The binder in this case covers a mixed surface on a DUF261 family protein from an unclassified Borrelia. Helices and loops of the target present hydrophobic side chains interspersed with charged and polar groups, and a glycine-containing loop near the end of the chain adjoins them. The binder is a 63-residue miniprotein. All structures and binding outcomes described here are computed, with no affinity measurement behind them.

Target sequence, possibly one domain of the protein: MKVRQDDQRLFFKIREWGCYLLSLHYWVSYFKKIVFEYEDINSNYKIFKTRGYINENCYINDPVGILRQFGIFTTVRYESGGYKCSQKEFEISEIKNRGSSSHFIATRDDMVLYDGLSLVNRRLEHRDVFSKRIFSLQEGGFLV

Starting binder: MKYELLSPDEDKYLILMFKYLDLAKKDPAKAEEYKRKAREYIKKVPQYKLIETKNGVLVAEKK

A model of the two together, with the target as the first chain:
């Protein structure tokens, strides 16, 4: 995903607090081969806010609902920073500093895949990750 | 590349479809009834279809 969080064409609320929202767009781009532009992100922000998936400050109320909008069907749970995904899982990592502010990035184990602000090294040390949001892909069901 | 978001009604129908597929896994005695309900809900979301994977599992795929 080419869109950066500091792109001045993004809405102010996205530039300030949109790291989780952008990291979700990274995973959508990865799975669905969608090339998002800044206009797409701004438009989606308005829709997701109206539908209650996010609040005005980009707090993610329903990350599963966001992914479902693009046909990515998941459940989500919290895990520790040391958790390693299975083959049907993907993750968003929460990074905290001494100031207790959170920064969300797309990762696979210790590998950084997307960071909208480029604030962390490409390889994370285990202790740098405060928590993980683990998304498990839902399988279909049984057929007749 | 363009994409299309679900309408609120389509979103509701997909949630129900997955609910019934999950119930079918958990309750073999009613599995066929639950699968029929899941198929009825996905008909209301025409941009998706159910496909069978190599392992015999149904997944929803965008047309």
């Amino acid at each position: 995903m080419k869109v950066r969080q500091d792109d001045q064409r993004l809405f102010f609320k996205i530039r300030e607090w949109g790291c989780y929202l952008l990291s979700l767009h990274y995973w959508v781009s990865y799975f669905k081969k969608i090339v998002f532009e800044y206009e797409d992100i701004n438009s989606n922000y308005k829709i997701f806010k109206t539908r209650g998936y996010i609040n005005e400050n980009c707090y993610i109320n329903d990350p599963v609902g966001i992914l479902r909008q693009f046909g990515i069907f998941t459940t989500v749970r919290y895990e520790s920073g040391g958790y390693k995904c299975s083959q049907k899982e993907f993750e968003i990592s929460e990074i905290k500093n001494r100031g207790s502010s959170s920064h969300f990035i797309a990762t696979r184990d210790d590998m950084v895949l997307y960071d909208g602000l480029s604030l962390v090294n490409r390889r994370l040390e285990h202790r740098d990750v405060f928590s993980k949001r683990i998304f498990s892909l839902q399988e279909g069901g049984f057929l007749v | 590349m363009k994409y299309e978001l679900l309408s609120p009604d389509e979103d509701k129908y997909l949630i129900l479809m997955f609910k019934y597929l999950d119930l079918a896994k958990k309750d073999p005695a009613k599995a066929e009834e639950y699968k029929r309900k899941a198929r009825e809900y996905i008909k209301k979301v025409p941009q998706y279809k159910l496909i069978e994977t190599k392992n015999g599992v149904l997944v929803a795929e965008k047309k």

Each mutant is made from, and compared with, the best design so far, called the reference.

## Mutant 1: K25P

K25P scores about level with the reference. Lys25, in the binder's first helix, rests against target Phe142, whereas proline keeps no steady contact. Elsewhere, binder Leu50 meets target Phe73 and binder Val57 meets target Phe31. Either the lysine contact is worth little or these gains offset its loss. The starting design remains the reference.

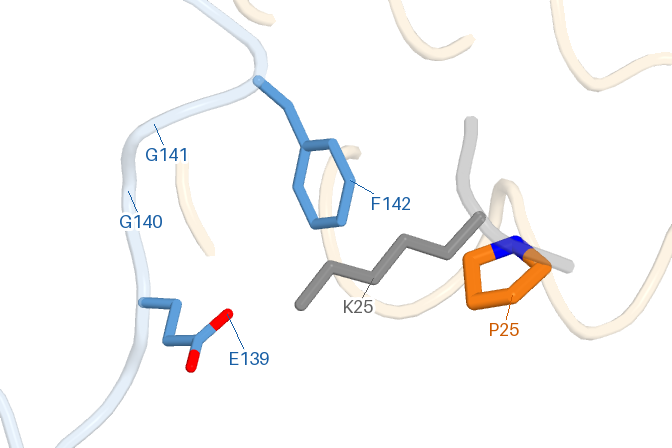
K25P near target Glu139 to Phe142, with the old side chain in gray, the new one in orange and target residues in blue. The close-ups each come from a single predicted structure, whose polar contacts are dashed; only those that persist from model to model count as bonds in the text.

## Mutant 2: V57Q

With V57Q, predicted binding is essentially unchanged. Val57, on the binder's second strand, only grazes target Glu139, and glutamine does the same. A position so peripheral appears indifferent to the exchange of a hydrophobic side chain for a polar one. Valine stays.

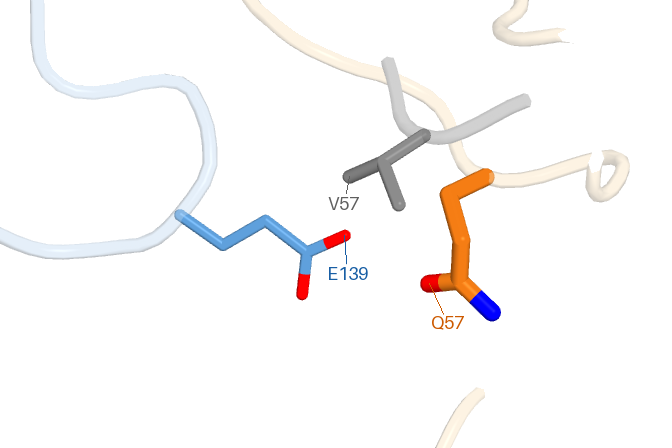
V57Q beside target Glu139, with the old binder superimposed on the new pose.

## Mutant 3: K35L

The calculation shows no real preference between K35L and the reference. Lys35 reaches from the binder's second helix to target Phe142, and the shorter leucine loses that contact. As with position 25, a lysine lying against Phe142 seems dispensable. The mutation is not kept.

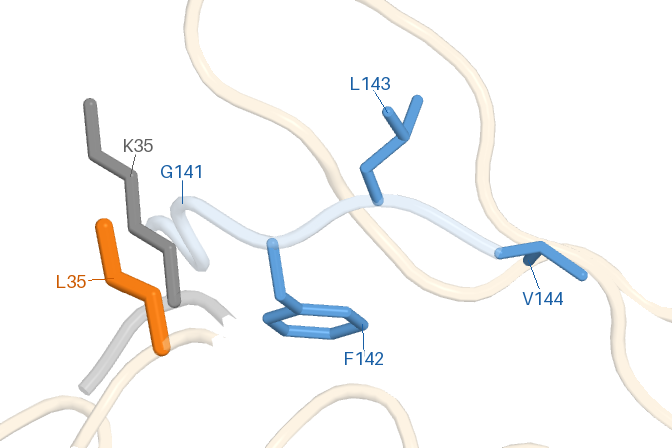
K35L and the target stretch from Gly141 to Val144.

## Mutant 4: L14R

L14R is strongly disfavored by the calculation. Leu14, in the first helix, packs against target Phe73; with arginine there, the binder cannot be placed reliably at all. A plausible cause is that the mutation puts a positive charge into a hydrophobic contact close to the target's own Arg68. Leucine is retained.

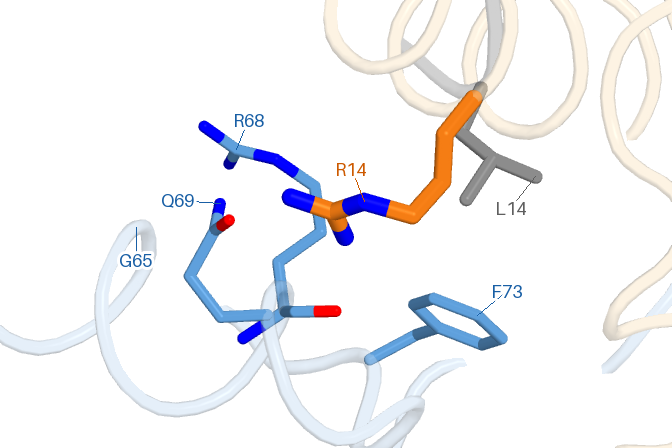
L14R superimposed on the earlier design's pose, with target Gly65, Arg68, Gln69 and Phe73.

## Mutant 5: Y3N

Predicted binding is weaker for Y3N. Tyr3, in the binder's opening loop, lies against target Ile34, Phe36, Asp40, Asn44 and Phe70, and hydrogen-bonds to Asn44. Asparagine keeps only the contact with Phe70. The site apparently calls for both the breadth of an aromatic ring and the reach of its hydroxyl, so tyrosine stays.

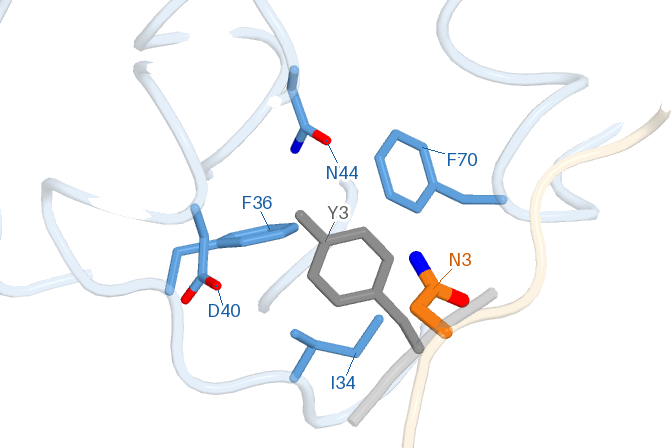
Y3N among target Ile34, Phe36, Asp40, Asn44 and Phe70.

## Mutant 6: L58Q

L58Q scores above the reference. Leu58, on the second strand, sits against target Gly140, while glutamine only brushes Glu139 and Gly140. Nearby, binder Val59 takes over from Ala60 in contacting target Phe73, and binder Glu61 gains a salt bridge to target Lys32. The benefit may come from a better seating of the strand, or from having a polar group beside an acidic loop, since glutamine adds no close contact itself. This mutant becomes the reference.

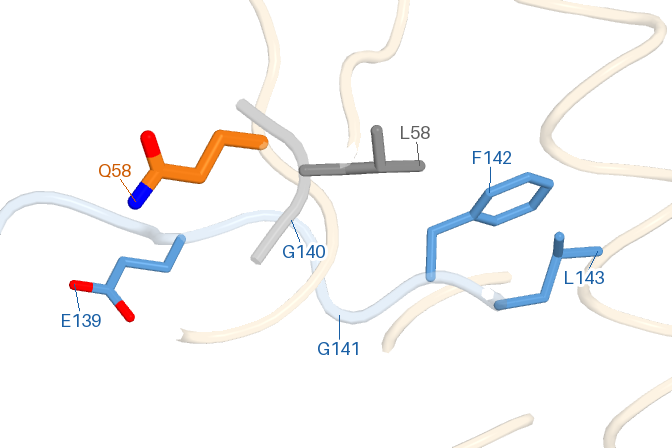
L58Q alongside the target loop from Glu139 to Leu143.

## Mutant 7: F18Y

The calculation disfavors F18Y. Phe18, in the first helix, contacts target Phe73 and Gln138, and tyrosine keeps both; binder Asp11 even gains packing against target Arg68. These contacts do not explain the decline. The added hydroxyl may lose solvation without finding a partner, but that is conjecture. Phenylalanine remains.

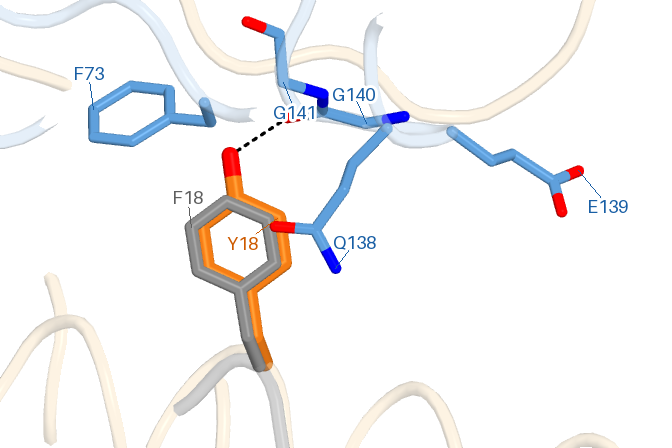
F18Y with target Phe73 and Gln138 to Gly141.

## Mutant 8: L5E

L5E falls far below the reference. Leu5, in the opening loop, nestles against target Ile47 and Phe70, and the glutamate mutant has no dependable bound arrangement. A carboxylate is costly to strip of water, and these hydrocarbon side chains offer nothing in return, which probably accounts for the result. The mutation is discarded.

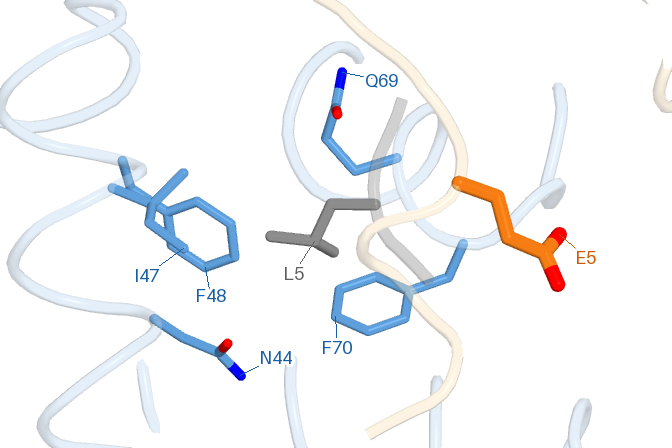
L5E facing target Asn44, Ile47, Phe48, Gln69 and Phe70.

## Mutant 9: R39Y

R39Y leaves predicted binding about where it was. Neither arginine nor tyrosine at this position in the second helix makes a lasting contact with the target. Binder Tyr48 loses its packing and hydrogen bond to target Gly71, without evident cost. The reference is unchanged.

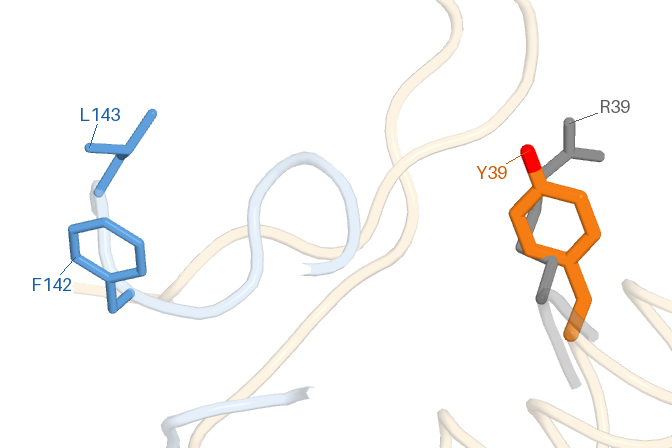
R39Y with target Phe142 and Leu143.

## Mutant 10: D11H

For D11H, predicted binding is much weaker. Asp11, in the first helix, forms a salt bridge with target Arg68 and hydrogen bonds with Tyr53 and Gln69. Histidine packs against and hydrogen-bonds to Tyr53 and Arg68, and also bonds to the backbone of Gly65, but the salt bridge and the Gln69 bond disappear. Binder Leu6 also loses touch with target Arg68, and binder Phe18 with target Gln138. The new contacts seem a poor substitute for a compact negative charge opposite the arginine. Aspartate stays.

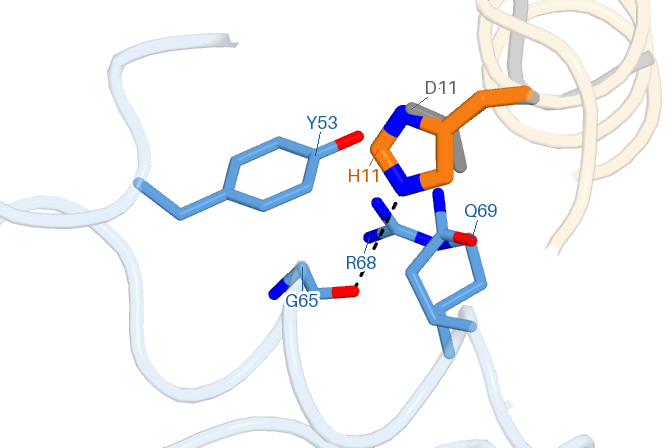
D11H among target Tyr53, Gly65, Arg68 and Gln69.

## Mutant 11: K2V

K2V scores below the reference. Near the start of the binder chain, Lys2 forms a salt bridge with target Asp40 and a hydrogen bond to the backbone of target Val35. Valine, short and uncharged, holds no steady contact. The lysine probably helps fasten this end of the loop, and it is retained.

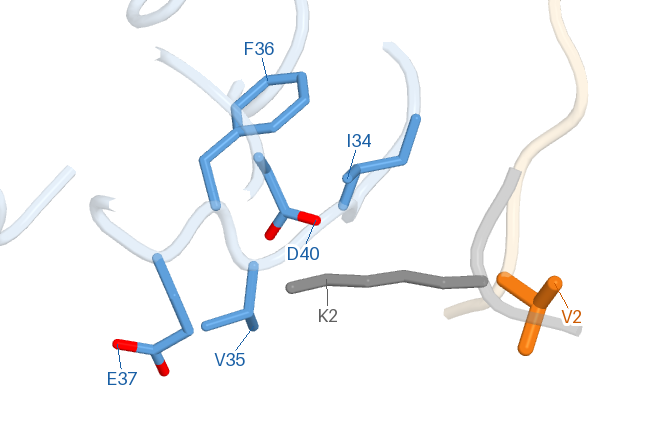
K2V beside target Ile34 to Glu37 and Asp40.

## Mutant 12: Y48N

Y48N is disfavored by the calculation. Tyr48, on the binder's first strand, packs against target Gly71 and Phe73 and hydrogen-bonds to the Gly71 backbone. Asparagine merely skims target Lys32, and the binder shifts. Its Leu6, Met17 and Lys49 gain contacts with target Gln69, Phe142 and Lys32, respectively, while its Pro8, Leu14 and Val59 lose contacts with Arg51, Arg68 and Phe73. The large ring seems to help set the binder's orientation, and it stays.

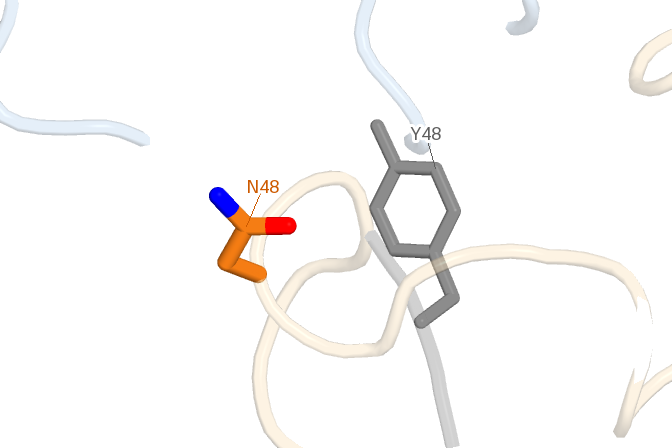
Y48N, with the old binder superimposed on the new pose and no target residue near enough to draw.

## Mutant 13: L14Y

Predicted binding is stronger with L14Y. In the reference, Leu14 lies against target Arg68 and Phe73. Tyrosine packs against Arg68 and Gly71 and adds a hydrogen bond to the Gly71 backbone. Binder Tyr48 gives up its own bond to that backbone and gains one to target Lys32. Binder Leu6 trades packing against Arg68 for a backbone hydrogen bond with Gln69, binder Phe18 leaves Gln138, and binder Lys25 meets Glu139.

Taken with L14R, this suggests that position 14 wants an uncharged, largely hydrophobic side chain, and profits from a polar tip that reaches the target backbone. L14Y joins L58Q in the new reference.

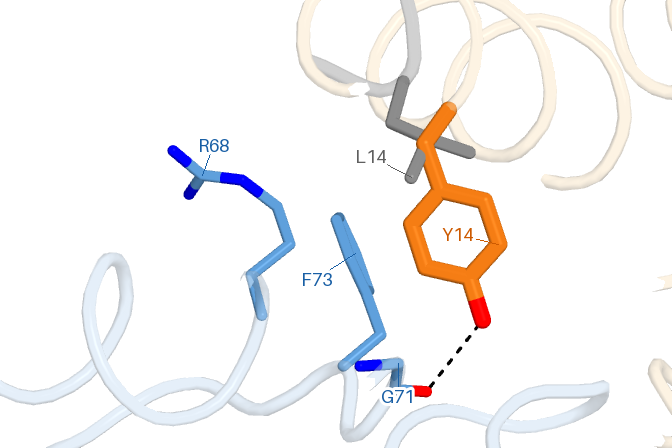
L14Y with target Arg68, Gly71 and Phe73.

## Mutant 14: L6Q

The calculation weighs heavily against L6Q. Leu6, in the opening loop, packs against target Gln69 and uses its backbone to hydrogen-bond with Arg51 and with the Gln69 backbone. The mutant's placement on the target is too uncertain to read. Glutamine could in principle make the same backbone bonds, so the leucine side chain may be needed to shield them or hold the loop in shape. Leucine is kept.

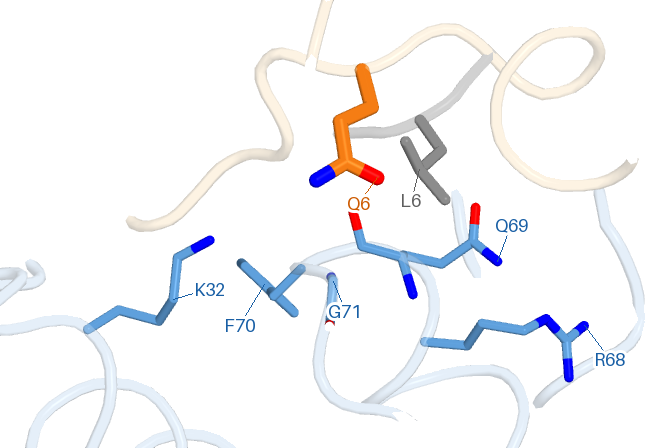
L6Q superimposed on the earlier design's pose, with target Lys32 and Arg68 to Gly71.

## Mutant 15: Y48E

Y48E gives weaker predicted binding. Tyr48 now hydrogen-bonds to target Lys32 and the Phe70 backbone while resting on Gly71. Glutamate, despite its complementary charge, hardly reaches Lys32, and the binder again moves. Binder Lys49 gains a backbone hydrogen bond to Lys32, and Phe18 slides from target Gly141 to Gln138 and Glu139; binder Pro8 and Lys25 lose their contacts with Arg51 and Glu139. As with asparagine, a smaller polar group appears unable to replace the ring. Tyrosine remains.

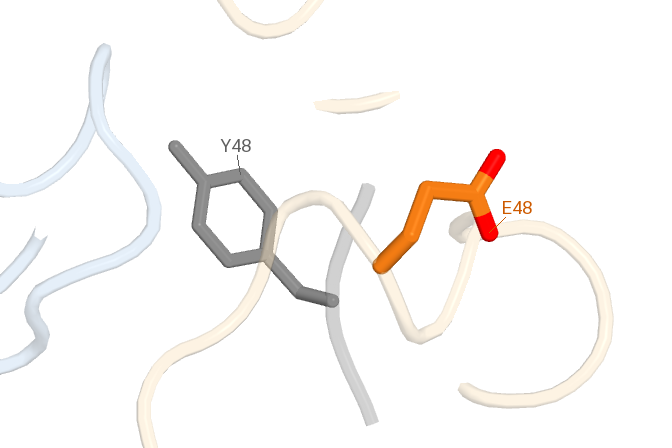
Y48E, with the old binder superimposed on the new pose and no target residue within drawing range.

## Mutant 16: Q58K

Q58K scores on a par with the reference. Gln58 by now rests against target Gly140; lysine does likewise and also touches Leu143, but forms no salt bridge with nearby Glu139. The position seems to accept a long polar side chain with or without a positive charge. Glutamine stays.

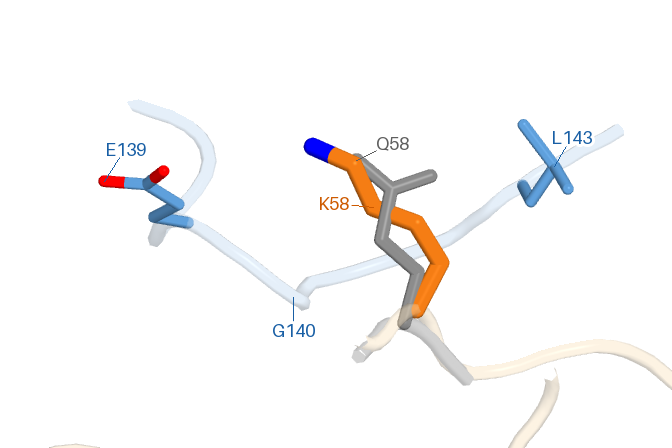
Q58K near target Glu139, Gly140 and Leu143.

## The resulting design

The best design is L14Y/L58Q. It scores far above the starting binder, and its interface is predicted with confidence.

Final binder: MKYELLSPDEDKYYILMFKYLDLAKKDPAKAEEYKRKAREYIKKVPQYKLIETKNGVQVAEKK

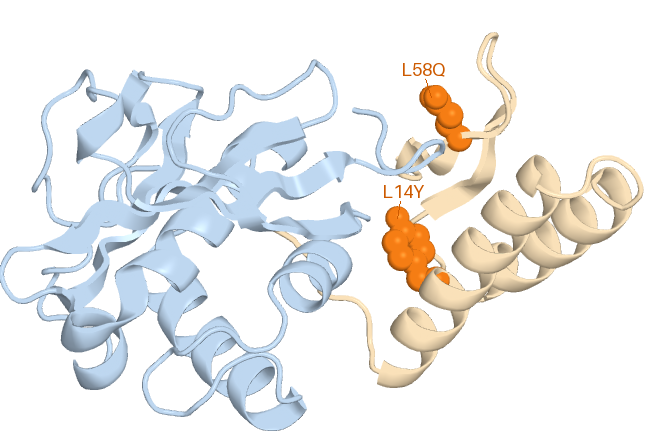
The final complex, with the target in pale blue, the binder in pale orange and the side chains changed by L14Y/L58Q as orange spheres.

The predictions favor a binder whose opening loop fits closely to this target. That means a positive Lys2 opposite target Asp40, an aromatic Tyr3 spanning Ile34, Phe36 and Phe70 with a hydrogen bond to Asn44, and leucines at positions 5 and 6 against the Ile47, Gln69 and Phe70 region. In the first helix, they favor an acidic Asp11 paired with target Arg68, Tyr14 reaching the Gly71 backbone, and Phe18, without a hydroxyl, against Phe73. On the strands, position 48 does best with its tyrosine ring over Gly71, and position 58 with a polar side chain beside Gly140. Positions 25, 35, 39 and 57 each tolerate the substitution tried.

The changes to avoid, by the same calculations, are above all a charge at position 5 or 14, a polar replacement for Leu6, and loss of the carboxylate at position 11. Shrinking Tyr3 or Tyr48, or removing the charge of Lys2, carries a smaller but clear predicted cost.